User: A phenylalanine on a helix marks this site on a Lactiplantibacillus bacteriocin immunity protein. How does the nanobody meet it?

Target: MCNVKSEVQGIIQDLYQELAPTAANQEIRAALLKAHQQLKQAPQLDHALIKRLTNDVTYNIFTKQLRLTPTENLLVSELLSVSHRLSA

Starting nanobody: ELQLVESGGGLVQAGGSLTVSCAASGFIRSPDWYGWSRQAPGKERELVAMIESGGFDIYADTVEGRFTISRDNAKNTLYLQMNSLKPEDTAMYYCVALVLVPNDENSSNGFYWGQGTQVTVSG

Predicted starting complex, target first:
Amino acid sequence: MCNVKSEVQGIIQDLYQELAPTAANQEIRAALLKAHQQLKQAPQLDHALIKRLTNDVTYNIFTKQLRLTPTENLLVSELLSVSHRLSA
Amino acid sequence: ELQLVESGGGLVQAGGSLTVSCAASGFIRSPDWYGWSRQAPGKERELVAMIESGGFDIYADTVEGRFTISRDNAKNTLYLQMNSLKPEDTAMYYCVALVLVPNDENSSNGFYWGQGTQVTVSG
């Protein structure tokens, strides 16, 4: 099993690559890039960072009523799953 | 198929309280998120509260401290307790669910909406 930090980093990178660089996706893509850079610079996984990222992503999906592709949907679901595990 | 039916709306005095409910049926699996969205006439929809499957809740600034979202998993029911109501809370209140279902052929994320329940705050 990958450690949780490596798992999160993979999800963030894959989701960023899957989301087209459109205006609708801009805020989510910016949040993912910021989280990627912060995780890269930190030796320990910041649980609060993952929680904030998940909230930002979900907030944008709801408020903009985004229709995600199946691959994007899977990756967001995986991010939510990790966020839930870190909050336990 | 997932179906959402709201109830509990009505007319209430400013400063009062009201609980609206959302009955969810047709579950194959629990939604990843539920939320309450509202829309006043001539305005855009506003997501006021949402709760993820693990119980983490988020509120819009306009309702934080006054509204509480909760879920009763045994009854498949979502609630919104609204306290200290103001005339600007007047709106149609919609239950919404987000389903992030992998491997559903030709499917993206699913948003499911109820028909709404009217909340009117006078005074």
């Amino acid at each position: 099993m990958c450690n949780v930090k490596s798992e999160v980093q993979g999800i963030i990178q894959d989701l960023y690559q899957e989301l087209a660089p459109t205006a609708a996706n801009q805020e989510i893509r910016a949040a993912l890039l910021k989280a990627h850079q912060q995780l890269k610079q930190a030796p320990q996984l910041d649980h609060a960072l993952i929680k904030r990222l998940t909230n930002d992503v979900t907030y944008n999906i709801f408020t903009k009523q985004l229709r995600l592709t199946p691959t994007e949907n899977l990756l967001v679901s995986e991010l939510l799953s990790v966020s839930h595990r870190l909050s336990a | 198929e997932l179906q959402l039916v709201e109830s509990g709306g009505g007319l209430v005095q400013a400063g009062g309280s009201l609980t609206v409910s959302c009955a969810a049926s047709g579950f194959i699996r629990s939604p990843d998120w539920y939320g309450w969205s509202r829309q006043a006439p001539g305005k855009e929809r506003e997501l006021v509260a949402m709760i993820e499957s693990g119980g983490f809740d988020i509120y819009a600034d306009t309702v934080e401290g006054r509204f509480t979202i909760s879920r009763d998993n045994a009854k498949n029911t979502l609630y919104l307790q609204m306290n200290s109501l103001k005339p600007e809370d007047t709106a149609m209140y919609y239950c919404v669910a987000l389903v992030l279902v992998p491997n559903d052929e030709n499917s993206s994320n699913g948003f499911y909406w109820g028909q709404g329940t009217q909340v009117t705050v006078s005074g």

Model: Binder residues W33, L47, M50, V96, L98 and F111 surround that phenylalanine, target F62, while CDR3 also reaches the target's L66 to T69 loop and the following helix. Numbering is sequential along each chain. All structures and binding effects here are computed, not measured.

User: What does S to R at position 108 do?

Model: It brings a predicted loss, so the starting design remains the reference, the best so far. This CDR3 serine hydrogen-bonds to the target's L68 backbone and rests against L68 and T69. The candidate has no reliable pose, leaving the cause uncertain.

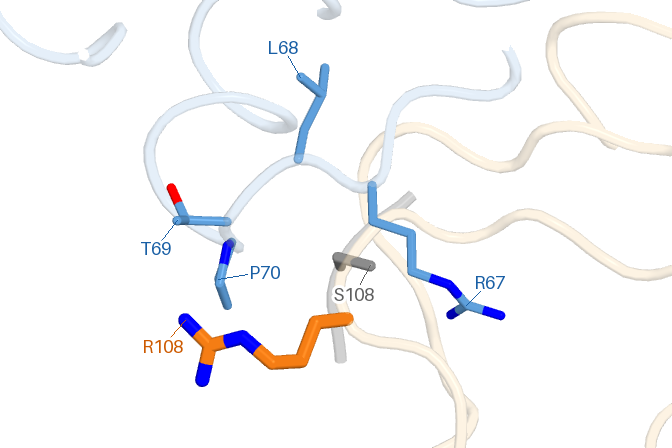
S to R at position 108, with the old side chain gray, the new orange, and target R67 to P70 blue. Here and below, any dashes link polar atoms that lie close in one sampled model; only those that persist from model to model count as bonds in the text.

User: And F to Y at position 56, with F to A at 111?

Model: The candidate ranks lower. Binder F56 lies against target N55, and F111 against I61 and F62. Alanine probably gives up hydrophobic contact, but the new arrangement is unclear and either replacement could be responsible.

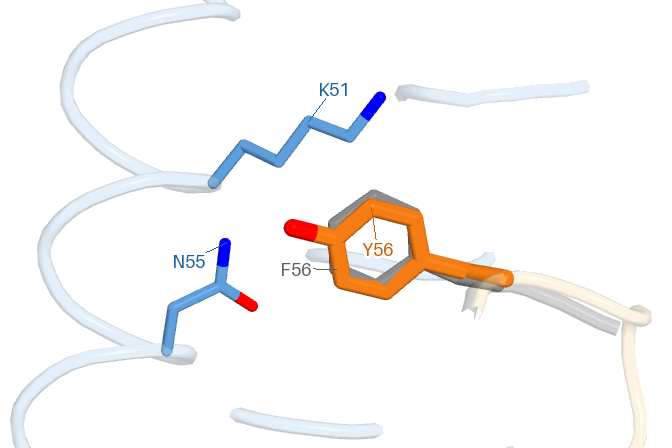
F to Y at position 56, overlaid on the earlier pose, with target K51 and N55.

User: What about I to T at position 58?

Model: Predicted affinity is lower. This CDR2 isoleucine has no consistent target contact and the candidate cannot be placed confidently, so contacts offer no explanation.

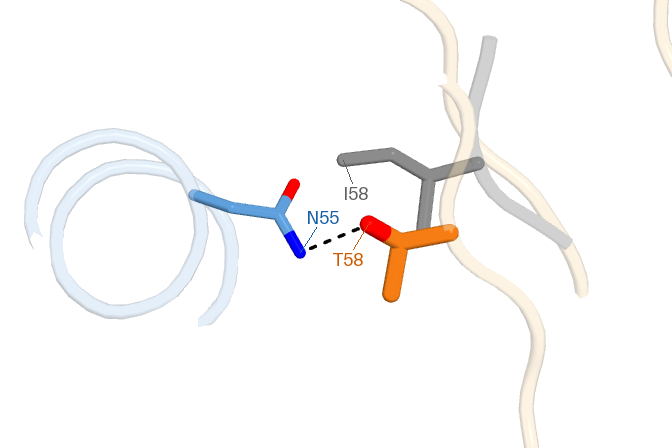
I to T at position 58, with target N55.

User: S to T at position 108, plus N to R at 109?

Model: The pair is predicted to diminish binding. Both original residues hydrogen-bond to the target's backbone, S108 at L68 and N109 at L66 and L68. The replacements may disturb that fit, though no dependable pose shows how.

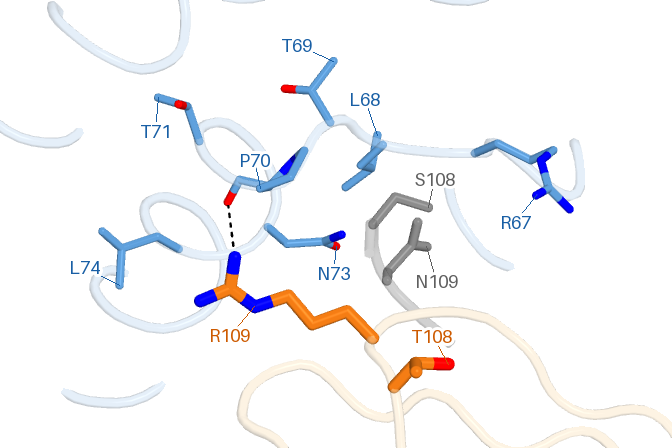
S to T at position 108 and N to R at 109, around target R67 to T71.

User: How does V to G at position 101 fare?

Model: It gives a large predicted gain and becomes the reference. Valine only grazes target N73, whereas glycine's backbone hydrogen-bonds to it, perhaps because losing the side chain lets CDR3 settle differently. Binder W33, M50 and L100 gain contact with target Y59, T63 and T58, respectively, while binder F56 leaves N55 and L100 leaves S77.

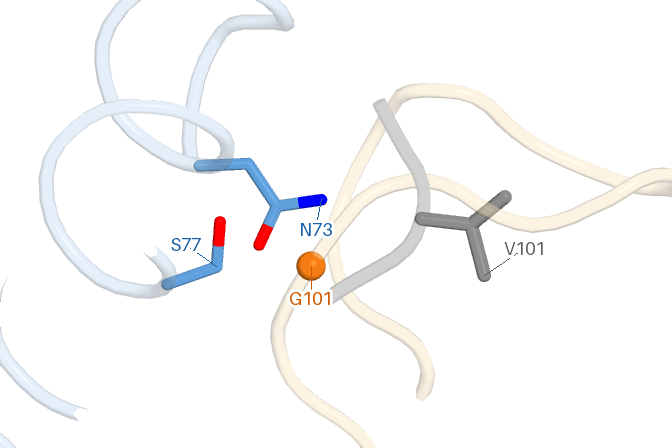
V to G at position 101, with target N73 and S77.

User: Take W to Y at position 33, with S to E at 108.

Model: That ranks far lower. W33 in CDR1 hydrogen-bonds to target T58 and covers T58, Y59 and F62, while binder S108 bonds to target L68 and N73. A smaller ring might cover less, but the pose is uncertain and the replacements cannot be separated.

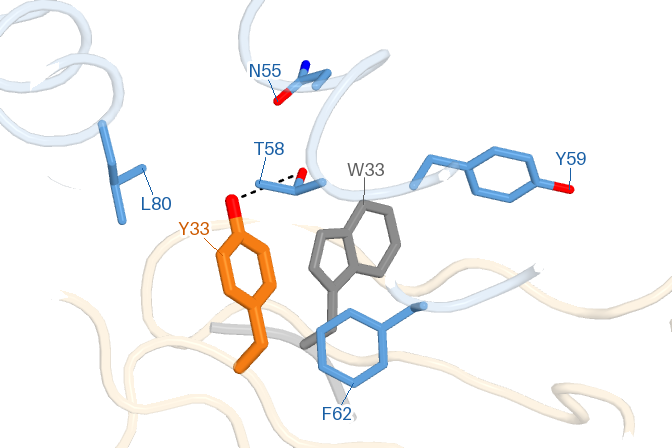
W to Y at position 33, among target T58, Y59 and F62.

User: What of D to V at position 32, with S to R at 108?

Model: Predicted affinity is higher, and both carry forward. Binder D32 merely brushes target L80, while valine sits against T58 and L80, plausibly a better nonpolar match. Arginine contacts target R67, T69 and P70 and keeps the backbone bond to N73, despite sharing R67's positive charge. Its earlier loss comes from a different background, so neither replacement earns sole credit.

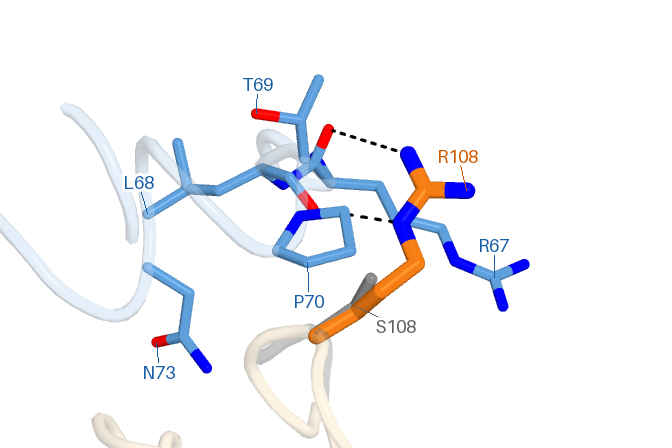
S to R at position 108, with target R67, T69, P70 and N73.

User: V to I at position 96, and A to V at 97?

Model: A large predicted loss follows. Binder V96 presses against target F62, and A97 skims it. Extra bulk may crowd the ring, though no trustworthy pose confirms this.

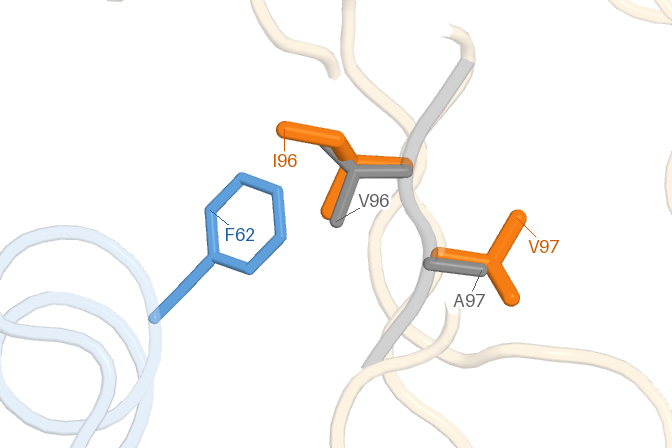
V to I at position 96 and A to V at 97, overlaid on the earlier pose beside target F62.

User: How about L to I at position 100, with R to Q at 108?

Model: This candidate ranks higher and becomes the reference. Isoleucine keeps target V76 and L80 and trades T58 for S77. Glutamine hydrogen-bonds to target R67 and the L68 backbone. Relief of charge repulsion could contribute, but so could the altered packing.

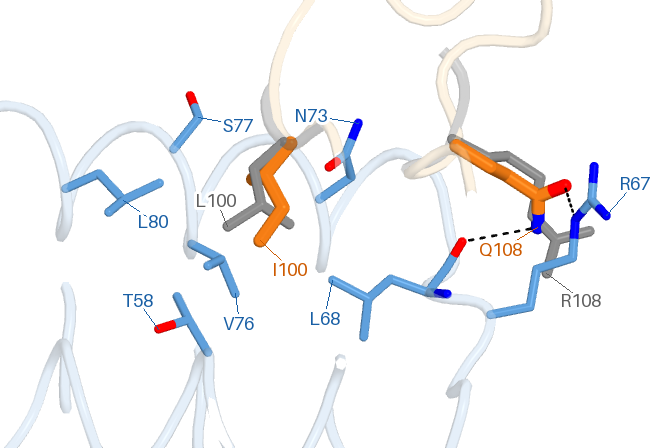
L to I at position 100 and R to Q at 108, with target R67, V76, S77 and L80.

User: Y to M at position 34, with Q to R at 108?

Model: Predicted affinity is about the same, so the reference stays. Either residue at 34 hardly reaches target F62. Arginine loses the hydrogen bond to target R67 but bonds to L68 and N73, suggesting that like charge need not cost much here.

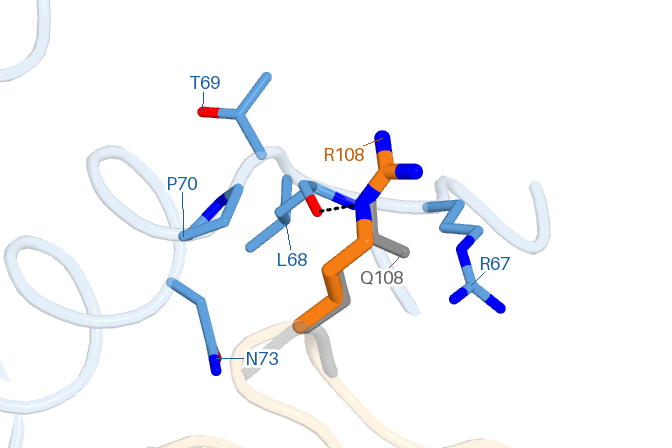
Q to R at position 108, with target R67, L68, P70 and N73.

User: And W to T at position 33, with M to Y at 50?

Model: They are predicted to diminish binding sharply. Threonine loses tryptophan's hydrogen bond and broad packing, retaining only slight contact with target F62. Tyrosine keeps target Y59 and F62 but loses T63. That lost coverage probably outweighs a new contact between binder P102 and target L74.

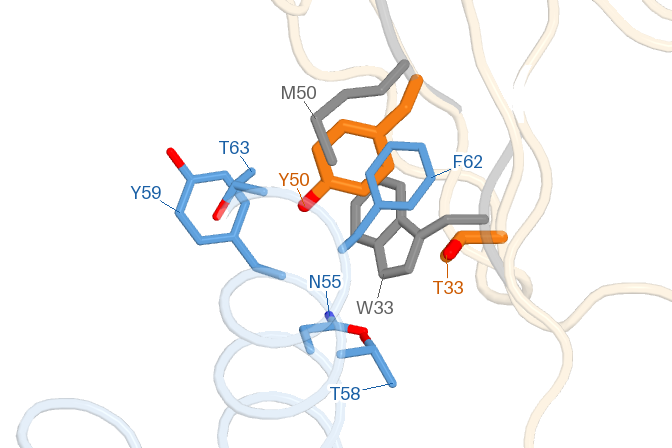
W to T at position 33 and M to Y at 50, with target T58, Y59, F62 and T63.

User: E to R at position 52, plus F to R at 111?

Model: Predicted affinity is far lower. Binder R52 hydrogen-bonds to target N55, which glutamate scarcely reaches. Binder R111 keeps target Q65 and bonds to the I61 backbone, but phenylalanine's packing against I61 and F62 disappears. Polar bonds seem a poor substitute for it.

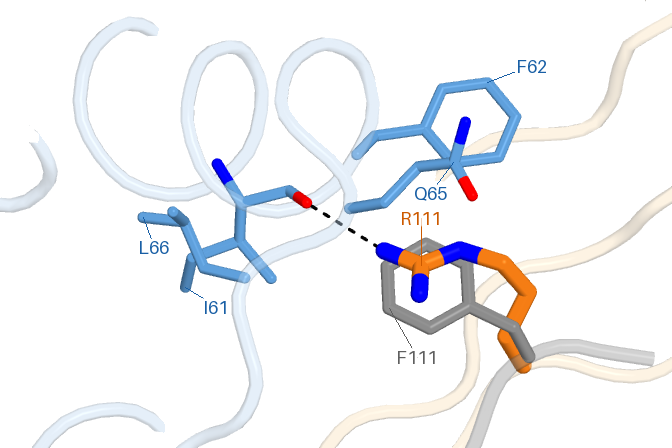
F to R at position 111, with target I61, F62 and Q65.

User: What about I to V at position 100, with F to Y at 111?

Model: The predicted loss is large. Binder I100 lies along target V76, S77 and L80, and F111 along I61, F62 and Q65. A shorter chain or a buried hydroxyl could hurt, but the candidate's pose is unresolved.

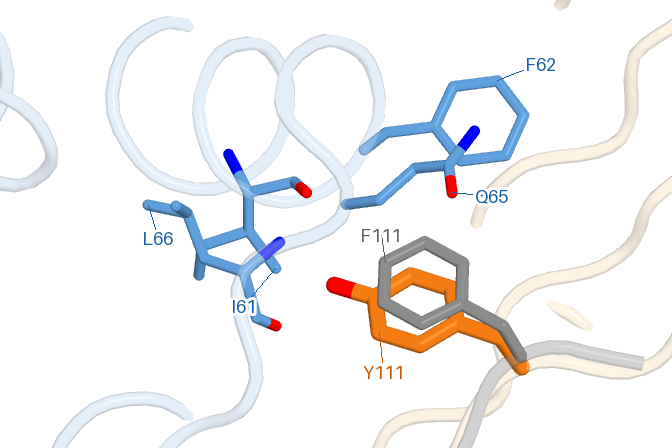
F to Y at position 111, overlaid on the earlier pose, with target I61, F62 and Q65.

User: E to N at position 52, with F to I at 56?

Model: These are predicted to boost binding, giving a new reference. Asparagine turns a marginal contact with target N55 into a hydrogen bond, as paired amides readily do. Isoleucine brushes N55, where phenylalanine has no stable contact. Either CDR2 replacement may contribute.

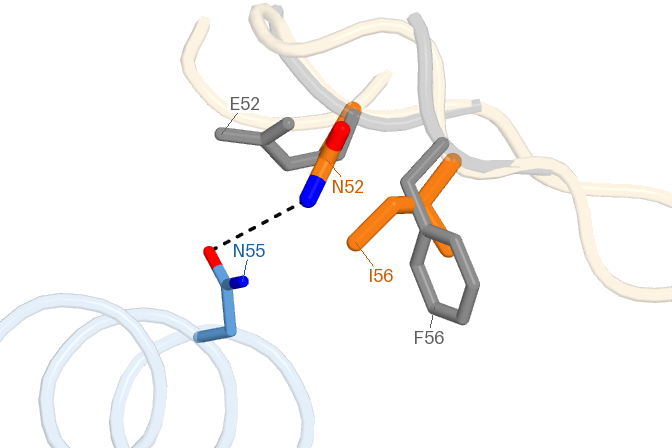
E to N at position 52 and F to I at 56, with target N55.

User: R to G at position 29, with Q to R at 108?

Model: The candidate ranks about level and is not kept. Neither residue at 29 engages the target consistently. Arginine loses glutamine's contacts with target L68 and P70, which suggests they are dispensable here.

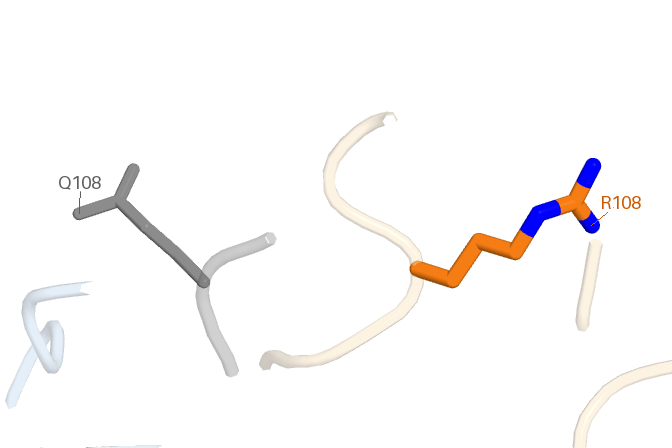
Q to R at position 108, with the old binder overlaid on the new pose and no target residue near enough to draw.

User: And N to W at position 109?

Model: Predicted binding is essentially unchanged, and the reference stands. Tryptophan gives up hydrogen bonds to the target's L66 and L68 backbone but lies against L68, P70 and N73, while binder N103 gains contact with P70. Packing apparently offsets the lost bonds.

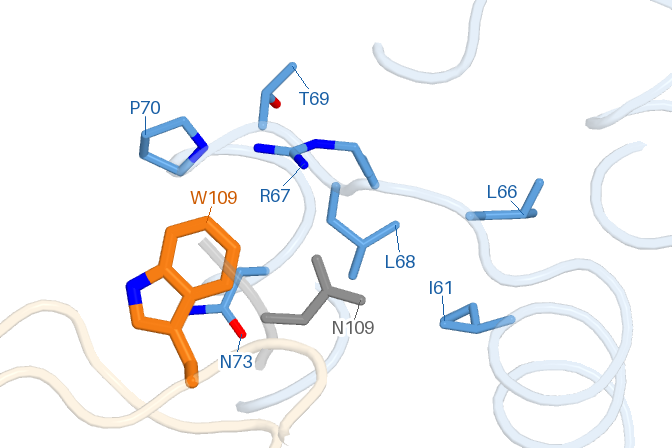
N to W at position 109, with target L66, L68, P70 and N73.

User: Which design is best overall?

Model: The one carrying V32, N52, I56, I100, G101 and Q108 ranks far higher than the start, with a confidently predicted interface: ELQLVESGGGLVQAGGSLTVSCAASGFIRSPVWYGWSRQAPGKERELVAMINSGGIDIYADTVEGRFTISRDNAKNTLYLQMNSLKPEDTAMYYCVALVIGPNDENSQNGFYWGQGTQVTVSG

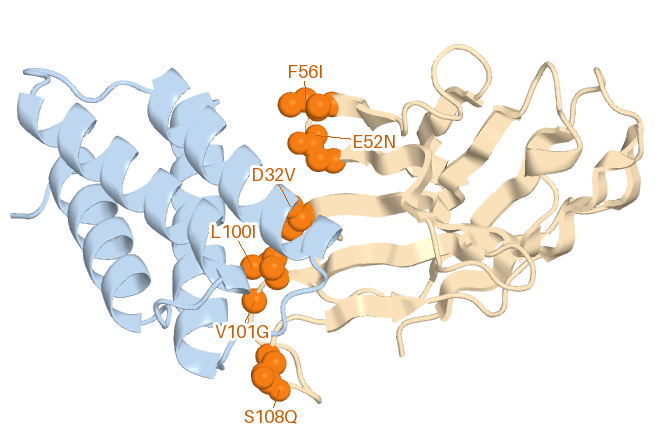
The final complex, with the target pale blue, the binder pale orange and side chains differing from the start as orange spheres.

User: So what does this target want from a binder?

Model: The predictions favor a hydrophobic enclosure for target F62, built from binder W33, L47, M50, V96, L98 and F111. Beside it, they favor branched nonpolar residues at binder positions 32 and 100 against target L80, and a neutral amide at 52 facing target N55, although those preferences come from paired replacements. Glycine at 101, bonding through its backbone to target N73, is the only gain isolated to one replacement.

Binder Q108 and N109 hydrogen-bond to the target loop's backbone, yet in the improved designs arginine is tolerated at 108 and tryptophan at 109. The surroundings of F62 appear less forgiving, so the predictions argue against shrinking W33, adding bulk at 96 and 97, or making F111 smaller or more polar.